Mutational analysis of a minibinder against a putative Se/S carrier domain

A lone cysteine sits in a loop at the binding site of the target, a putative Se/S carrier protein-like domain-containing protein from Clostridia. Around it lie further loop residues, a helix face and strand segments. The binder is a helical miniprotein of 72 residues.

Target sequence: MEKEFYVIAFESTHYAIMIEKKLKEKYNIQTIPTPREITASCGLSIKFEGEILEDIKNELIYQKSDMNLLNIYRIIRVGNKKEAEKINWR

Starting binder: SEELKRRFMREYPNIFLDLVRSYKETGDEKEVYELARFAVSVVARYEPDVREYVEEIANFLMRKIKEEVRSQ

This is the structural model for those sequences.
Amino acid sequence: MEKEFYVIAFESTHYAIMIEKKLKEKYNIQTIPTPREITASCGLSIKFEGEILEDIKNELIYQKSDMNLLNIYRIIRVGNKKEAEKINWR
Amino acid sequence: SEELKRRFMREYPNIFLDLVRSYKETGDEKEVYELARFAVSVVARYEPDVREYVEEIANFLMRKIKEEVRSQ
């Protein structure tokens, strides 16, 4: 049962597609509609599991990804609701 | 189906709004249509109702995007 997962949320669909292409070569990721708990994004996100969180962070730093164009969120099930927590990834 | 198109717009407003912004910035209808089609195809993975109508919904989004940009 999934208690938590992570998403990368983007400022634009263009950037989401670019990052998805780079990450899917190396990592087990899934493009999804952005969870409703995240409000300031383009509506497409990349979902991944916590075991690769540090690898994802390091890849984004290596790619010199722009902090202003993406954020990482932890999505946590709390009771019957989901909550989103922004993660410091740099 | 008209109800499905309206439901899509209601449930995924951030997809629509980002595509409007993209069209305002580039004016490239073909590129923005391909972004719309990609976004609808992602939704189709999780919504069976959408699966058969990806191009129809993408065309609808493009019409609405052009209307939105014209009204501004």

Every structure described here, like every gain, loss or lack of effect, is estimated by computation rather than measured. Initially, the binder's second helix lies along the loops bearing target Cys42 and Ser12, while its third runs from target His14 past Ile17 and Leu44 to Pro33. Each step mutates the parent sequence, meaning the best binder so far, which is retained unless a replacement is stated.

1. Asn14→Ser lowers predicted affinity. In the binder's second helix, asparagine grazes target Thr39, Ser41, Cys42 and Gly43, whereas serine brushes only Ser41 and Gly43. The backbone hydrogen bond between binder Ile15 and target Cys42 also disappears, suggesting that the shorter side chain supports this loop less well.

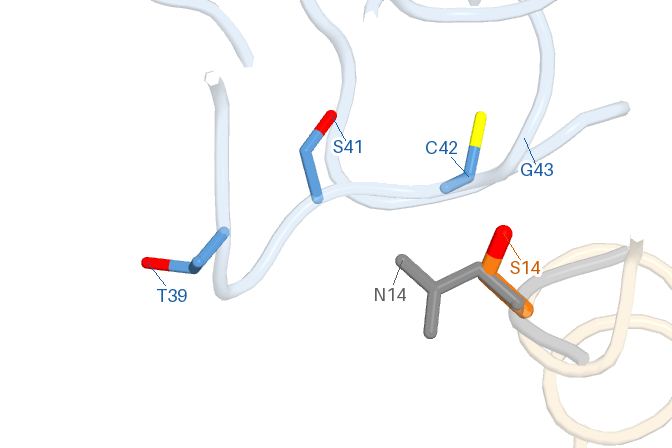
Asn14→Ser near target Ser41, Cys42 and Gly43, with the old side chain gray, the new one orange and target residues blue. These views use one predicted model apiece and draw its polar contacts as dashes; the text counts only contacts that most of the models share.

2. With Tyr12→Leu/Asn14→Tyr, the binder is far less likely to bind, by the model, and cannot be placed reliably. Its loop residue Tyr12 rests on target Pro33 in the parent. Losing that ring or crowding the cysteine loop with a new one could each be responsible.

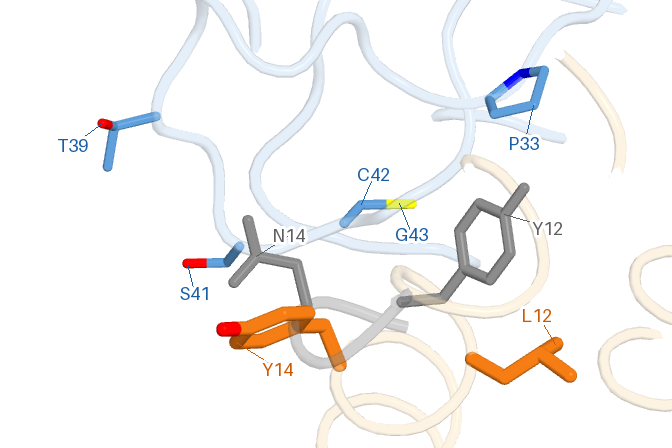
Tyr12→Leu/Asn14→Tyr with target Pro33 and the loop around Cys42.

3. Val42→Thr/Arg45→Asn comes out behind in the prediction. Binder Val42, in the third helix, nestles among target Thr31, Ile32, Pro33 and Leu44, and threonine brings a hydroxyl to this largely nonpolar patch while losing Pro33. The faint contact of binder residue 45 with target Thr31 goes too, as do hydrogen bonds from binder Ile15 and Tyr46 to the target backbone.

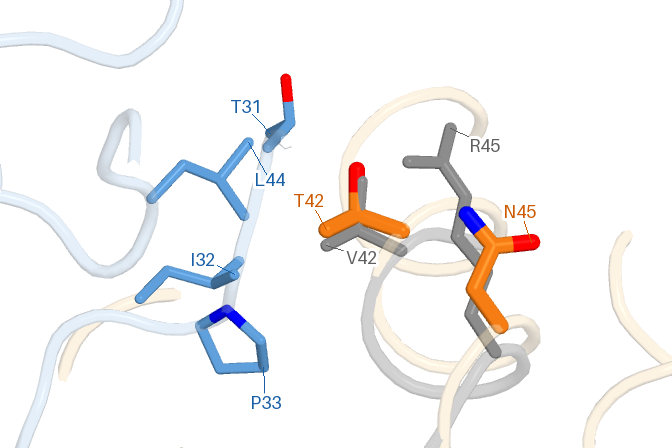
Val42→Thr/Arg45→Asn beside target Thr31, Ile32, Pro33 and Leu44.

4. Phe38→Tyr is expected to enhance affinity and becomes the parent sequence. The ring, midway along the third helix, still lies against target Ile17 and Leu44, and its new hydroxyl hydrogen-bonds to target Glu20. That bond plausibly outweighs the lapse of other contacts, including hydrogen bonds from binder Ile15 to target Cys42 and binder Glu31 to target His14.

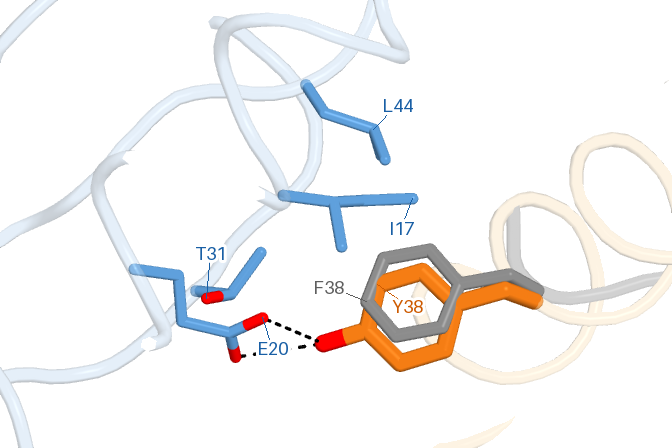
Phe38→Tyr among target Ile17, Glu20 and Leu44.

5. Glu11→Ala leaves predicted affinity essentially unchanged. This first-helix glutamate only skims target Arg36, so their opposite charges apparently contribute little. Alanine makes no lasting contact, although binder Leu35 settles back against target Thr13.

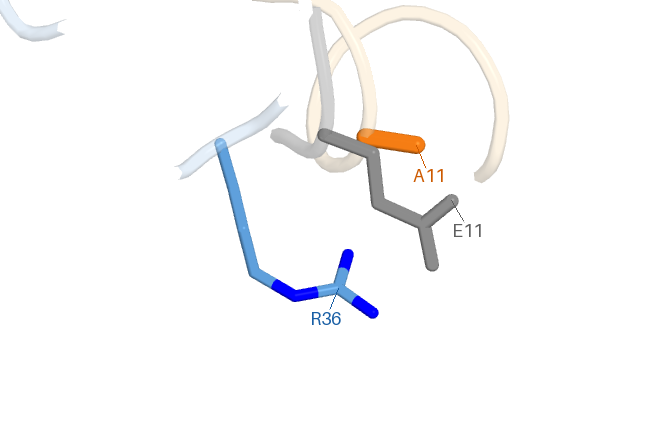
Glu11→Ala near target Arg36.

6. For Tyr38→Phe/Asn59→Glu, predicted affinity decreases. Phenylalanine keeps target Ile17 and Leu44 and adds Thr31, but cannot hydrogen-bond to Glu20. Binder residue 59, in the fourth helix, is away from the interface in both forms. Together with step 4, this points to the missing hydroxyl.

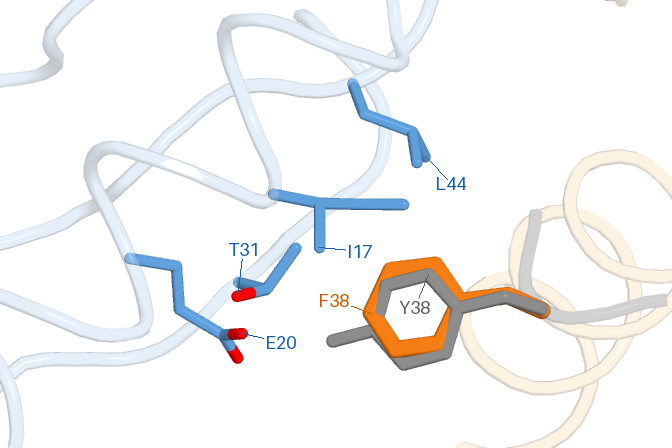
Tyr38→Phe with target Ile17, Glu20, Thr31 and Leu44.

7. Arg21→Tyr comes out about level with the parent in the prediction. The second-helix arginine donates a hydrogen bond to the backbone of target Glu11, while tyrosine finds no persistent partner. The bond seems dispensable, perhaps because water readily substitutes for it.

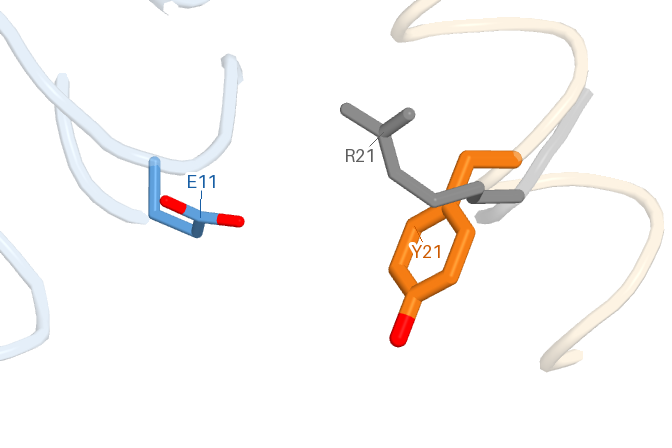
Arg21→Tyr near target Glu11.

8. Tyr38→Asn/Tyr46→Asp is expected to reduce affinity sharply, and no dependable complex emerges. In the parent, binder Tyr38 covers target Ile17 and Leu44, while binder Tyr46 covers Ile32 and Pro33 and hydrogen-bonds to Gln30 and the Thr31 backbone. Short polar replacements probably cannot bury these surfaces, though the two losses cannot be separated.

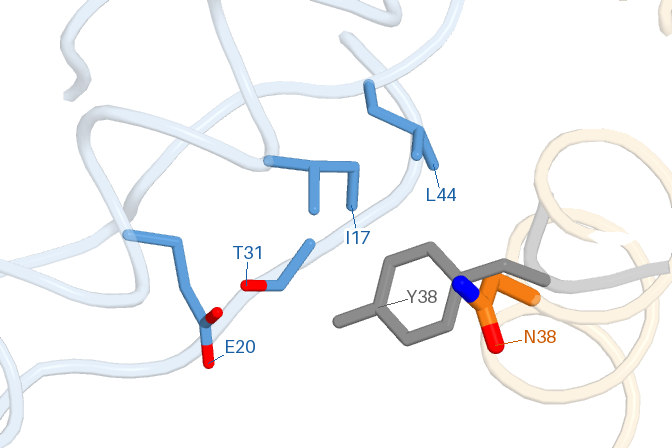
Tyr38→Asn with target Ile17, Glu20 and Leu44.

9. Leu35→Met increases predicted affinity and is carried forward. From the third helix, leucine only just reaches target Thr13, His14 and Ile17, whereas methionine sits firmly against them. Its longer, flexible side chain appears to close a gap while remaining nonpolar.

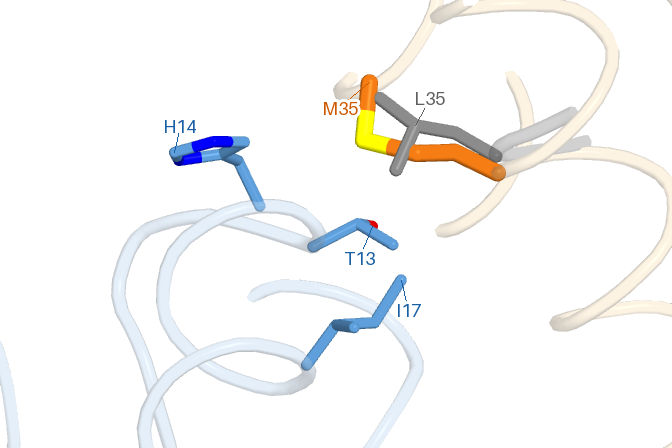
Leu35→Met facing target Thr13, His14 and Ile17.

10. After Ile15→Met/Met35→Lys, predicted affinity is much lower. Binder residue 15 keeps target Gly43 and regains its backbone bond to Cys42. Lysine hydrogen-bonds to target His14 but abandons Thr13 and Ile17, and elsewhere binder Asn14 gains a bond to the target backbone as binder Arg21 loses one. Trading nonpolar packing for a charge is a plausible cause, although Met15 may share responsibility.

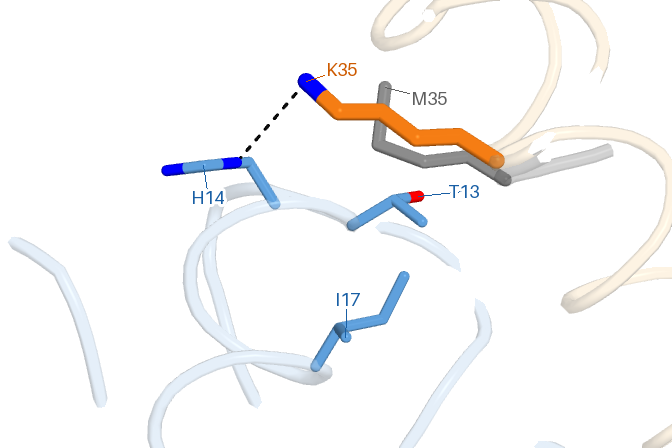
Met35→Lys facing target Thr13, His14 and Ile17.

11. Asn14→Leu/Val42→Leu falls far behind in the prediction, with no trustworthy binding geometry. In the current parent, binder Asn14 lies against target Cys42 and hydrogen-bonds to the Ser41 backbone, which a leucine side chain cannot do. The larger residue at binder position 42 may also overfill the space between target Ile32 and Leu44.

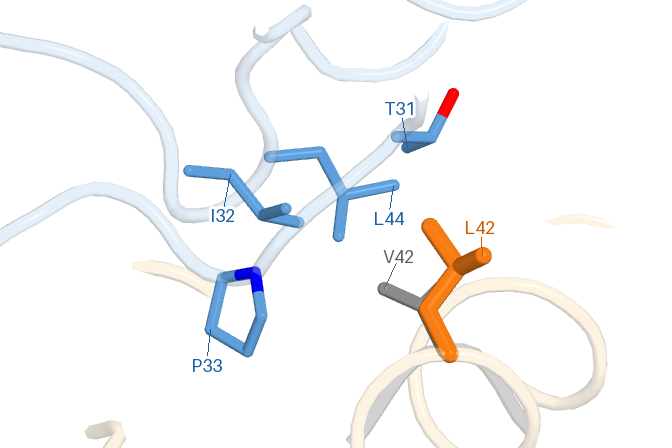
Val42→Leu, overlaid on the parent's pose, with target Thr31, Ile32, Pro33 and Leu44.

12. Asn14→Leu/Leu19→Asn makes binding much less likely, by the model. Leu14 touches target Cys42 and Gly43 without the bond to Ser41, and binder residue 19, also in the second helix, lets go of target Thr13. Binder Arg21 switches backbone partners, Met35 leaves target Ile17, and Val42 leaves target Pro33. The whole interface seems to shift, but neither mutation is isolated.

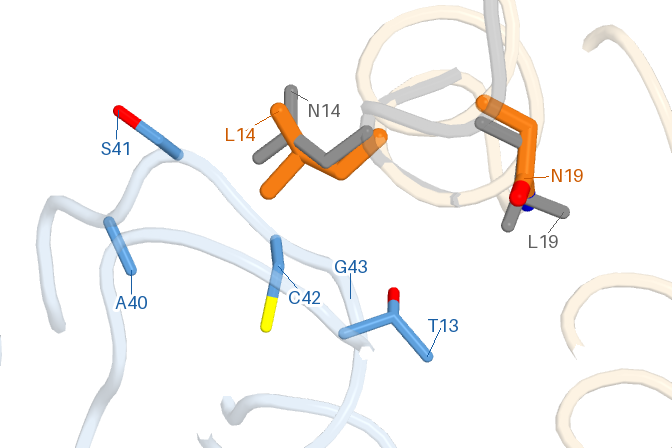
Asn14→Leu/Leu19→Asn with target Thr13, Ser41, Cys42 and Gly43.

13. Glu34→Phe/Tyr46→Phe comes out ahead in the prediction, and both mutations enter the parent sequence. Where the third-helix glutamate made no regular contact, Phe34 now leans on target Ile17. Phe46 gives up the hydrogen bond to target Gln30 but still covers Ile32 and Pro33. Added nonpolar burial is a reasonable explanation, though the credit belongs to the pair.

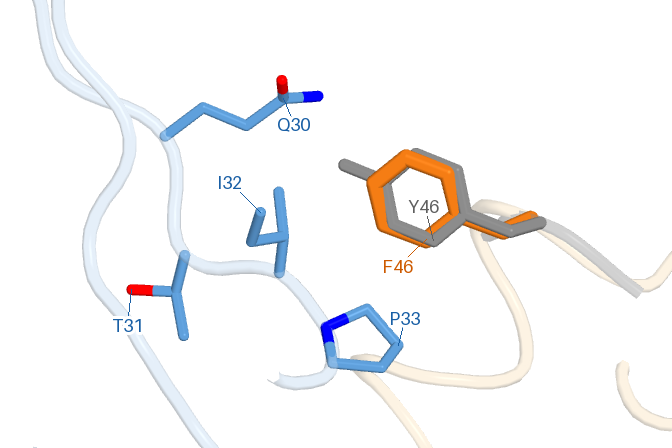
Tyr46→Phe beside target Gln30, Ile32 and Pro33.

14. With Ser22→Ile, predicted affinity decreases steeply. The second-helix serine stays clear of the target, whereas isoleucine presses against target His14. The new contact does not itself explain the loss, but a bulky, branched side chain may fit poorly here.

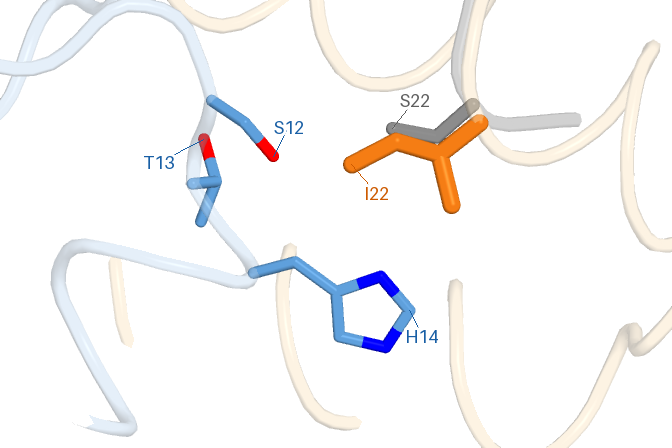
Ser22→Ile near target Ser12, Thr13 and His14.

15. Glu11→Asp/Arg45→Asn has no appreciable effect on predicted affinity. Binder residue 11 is unengaged either way, and residue 45 loses only a glancing contact with target Thr31. This tolerance suggests that Val42→Thr caused the decline in step 3, although the parent has since changed.

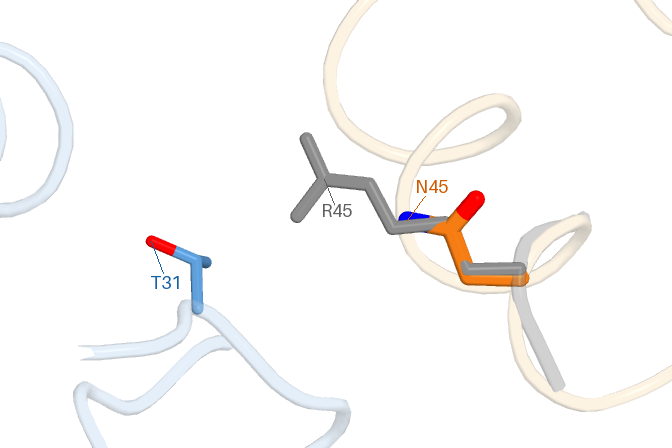
Arg45→Asn near target Thr31.

16. Arg51→Glu is about as likely to bind as the parent, by the model. Neither side chain engages the target from this binder loop, which presumably explains why a charge reversal is tolerated.

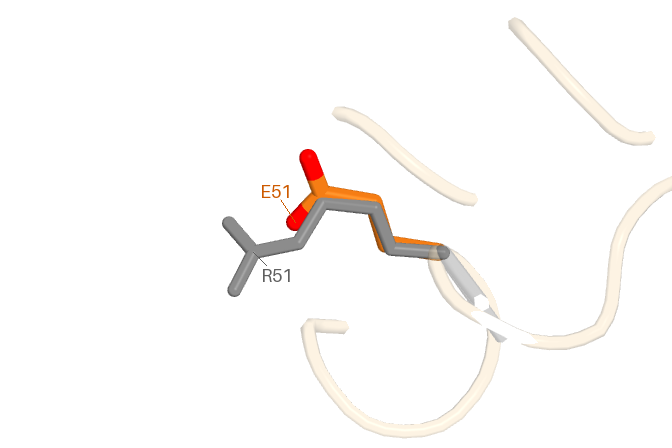
Arg51→Glu, with no target residue close enough to be drawn.

17. Glu11→Asp/Ser22→Ile is expected to reduce affinity. Binder Asp11 remains unengaged, and Ile22 now only brushes target Thr13 and His14. Binder Asn14 gains a bond to the backbone of target Ala40, and binder Leu19 closes on target Thr13. Given steps 14 and 15, isoleucine is the likely liability, though why the loss is milder here is unclear.

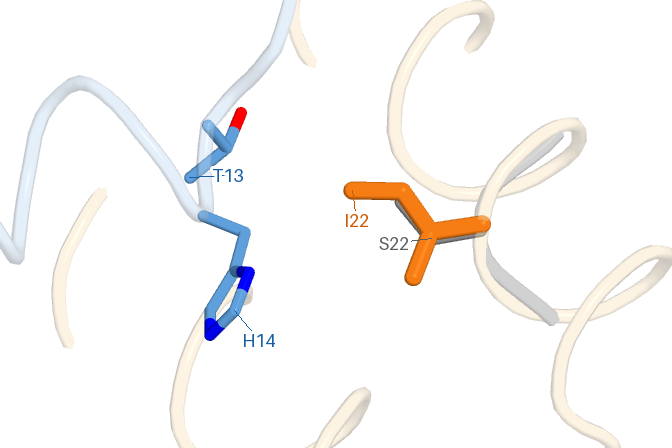
Ser22→Ile beside target Thr13 and His14.

18. For Leu19→Phe/Phe46→Lys, predicted affinity is far lower and the binder's position is uncertain. In the parent, binder Leu19 lightly touches target Thr13, and Phe46 shields target Ile32 and Pro33. A charge probably suits that nonpolar surface poorly, as step 8 also suggests, but the added bulk at position 19 could contribute.

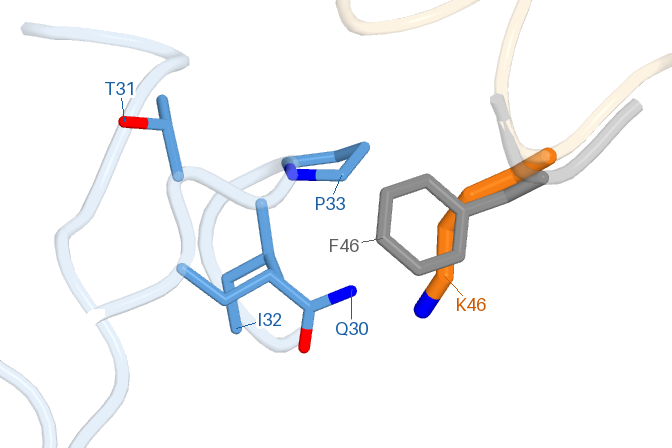
Phe46→Lys beside target Gln30, Ile32 and Pro33.

19. Glu31→Tyr leaves the binder much less likely to bind, by the model, without a credible docked arrangement. Early in the third helix, the parent's glutamate hydrogen-bonds to target His14. That bond lapsed in step 4 without a net penalty, so the ring's bulk or the missing negative charge may matter more than the bond alone.

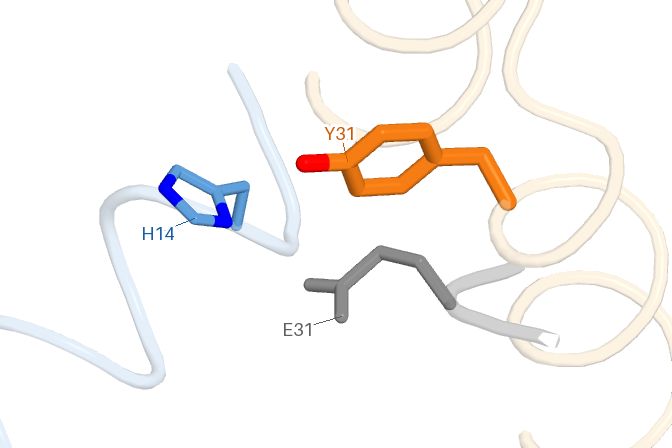
Glu31→Tyr, overlaid on the parent's pose, with target His14.

The best design overall is that of step 13, carrying Glu34→Phe/Leu35→Met/Phe38→Tyr/Tyr46→Phe. Its interface is modelled with confidence, and its predicted affinity is far higher than that of the starting binder.

Final binder: SEELKRRFMREYPNIFLDLVRSYKETGDEKEVYFMARYAVSVVARFEPDVREYVEEIANFLMRKIKEEVRSQ

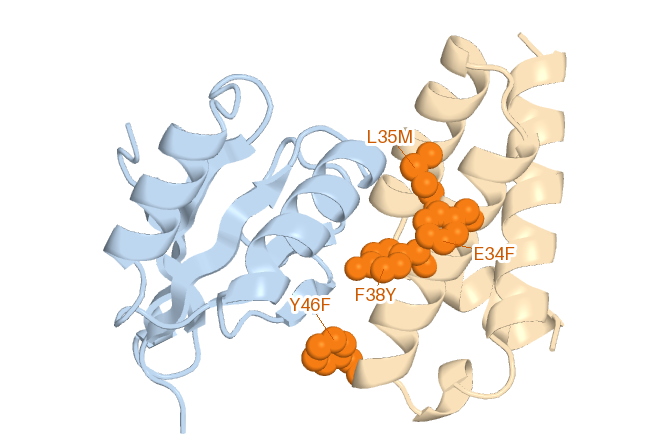
The final complex, with the target pale blue, the binder pale orange and side chains that differ from the start as orange spheres.

The predictions favor a largely nonpolar face on the binder's third helix. Met35 fills the space by target Thr13, His14 and Ile17, while Tyr38 combines a ring over target Ile17 and Leu44 with a hydroxyl for Glu20. Compact Val42 and aromatic Phe46 cover target Ile32 and Pro33, and Phe34, tested only alongside Phe46, extends the cover over target Ile17.

On the polar side, the predictions favor keeping binder Asn14 at the cysteine loop, Glu31 near target His14 and a small residue at position 22. Binder Asp18 hydrogen-bonds to target Thr13 and binder Ala39 meets target Leu44, but neither is varied. Binder positions 11, 21, 45 and 51 tolerate the substitutions tried. The changes to avoid are isoleucine at 22, tyrosine at 31 and serine at 14. On the weaker evidence of paired mutations, so are charges at 35 or 46, a short polar residue at 38, threonine or leucine at 42, and replacement of binder Tyr12, Ile15 or Leu19.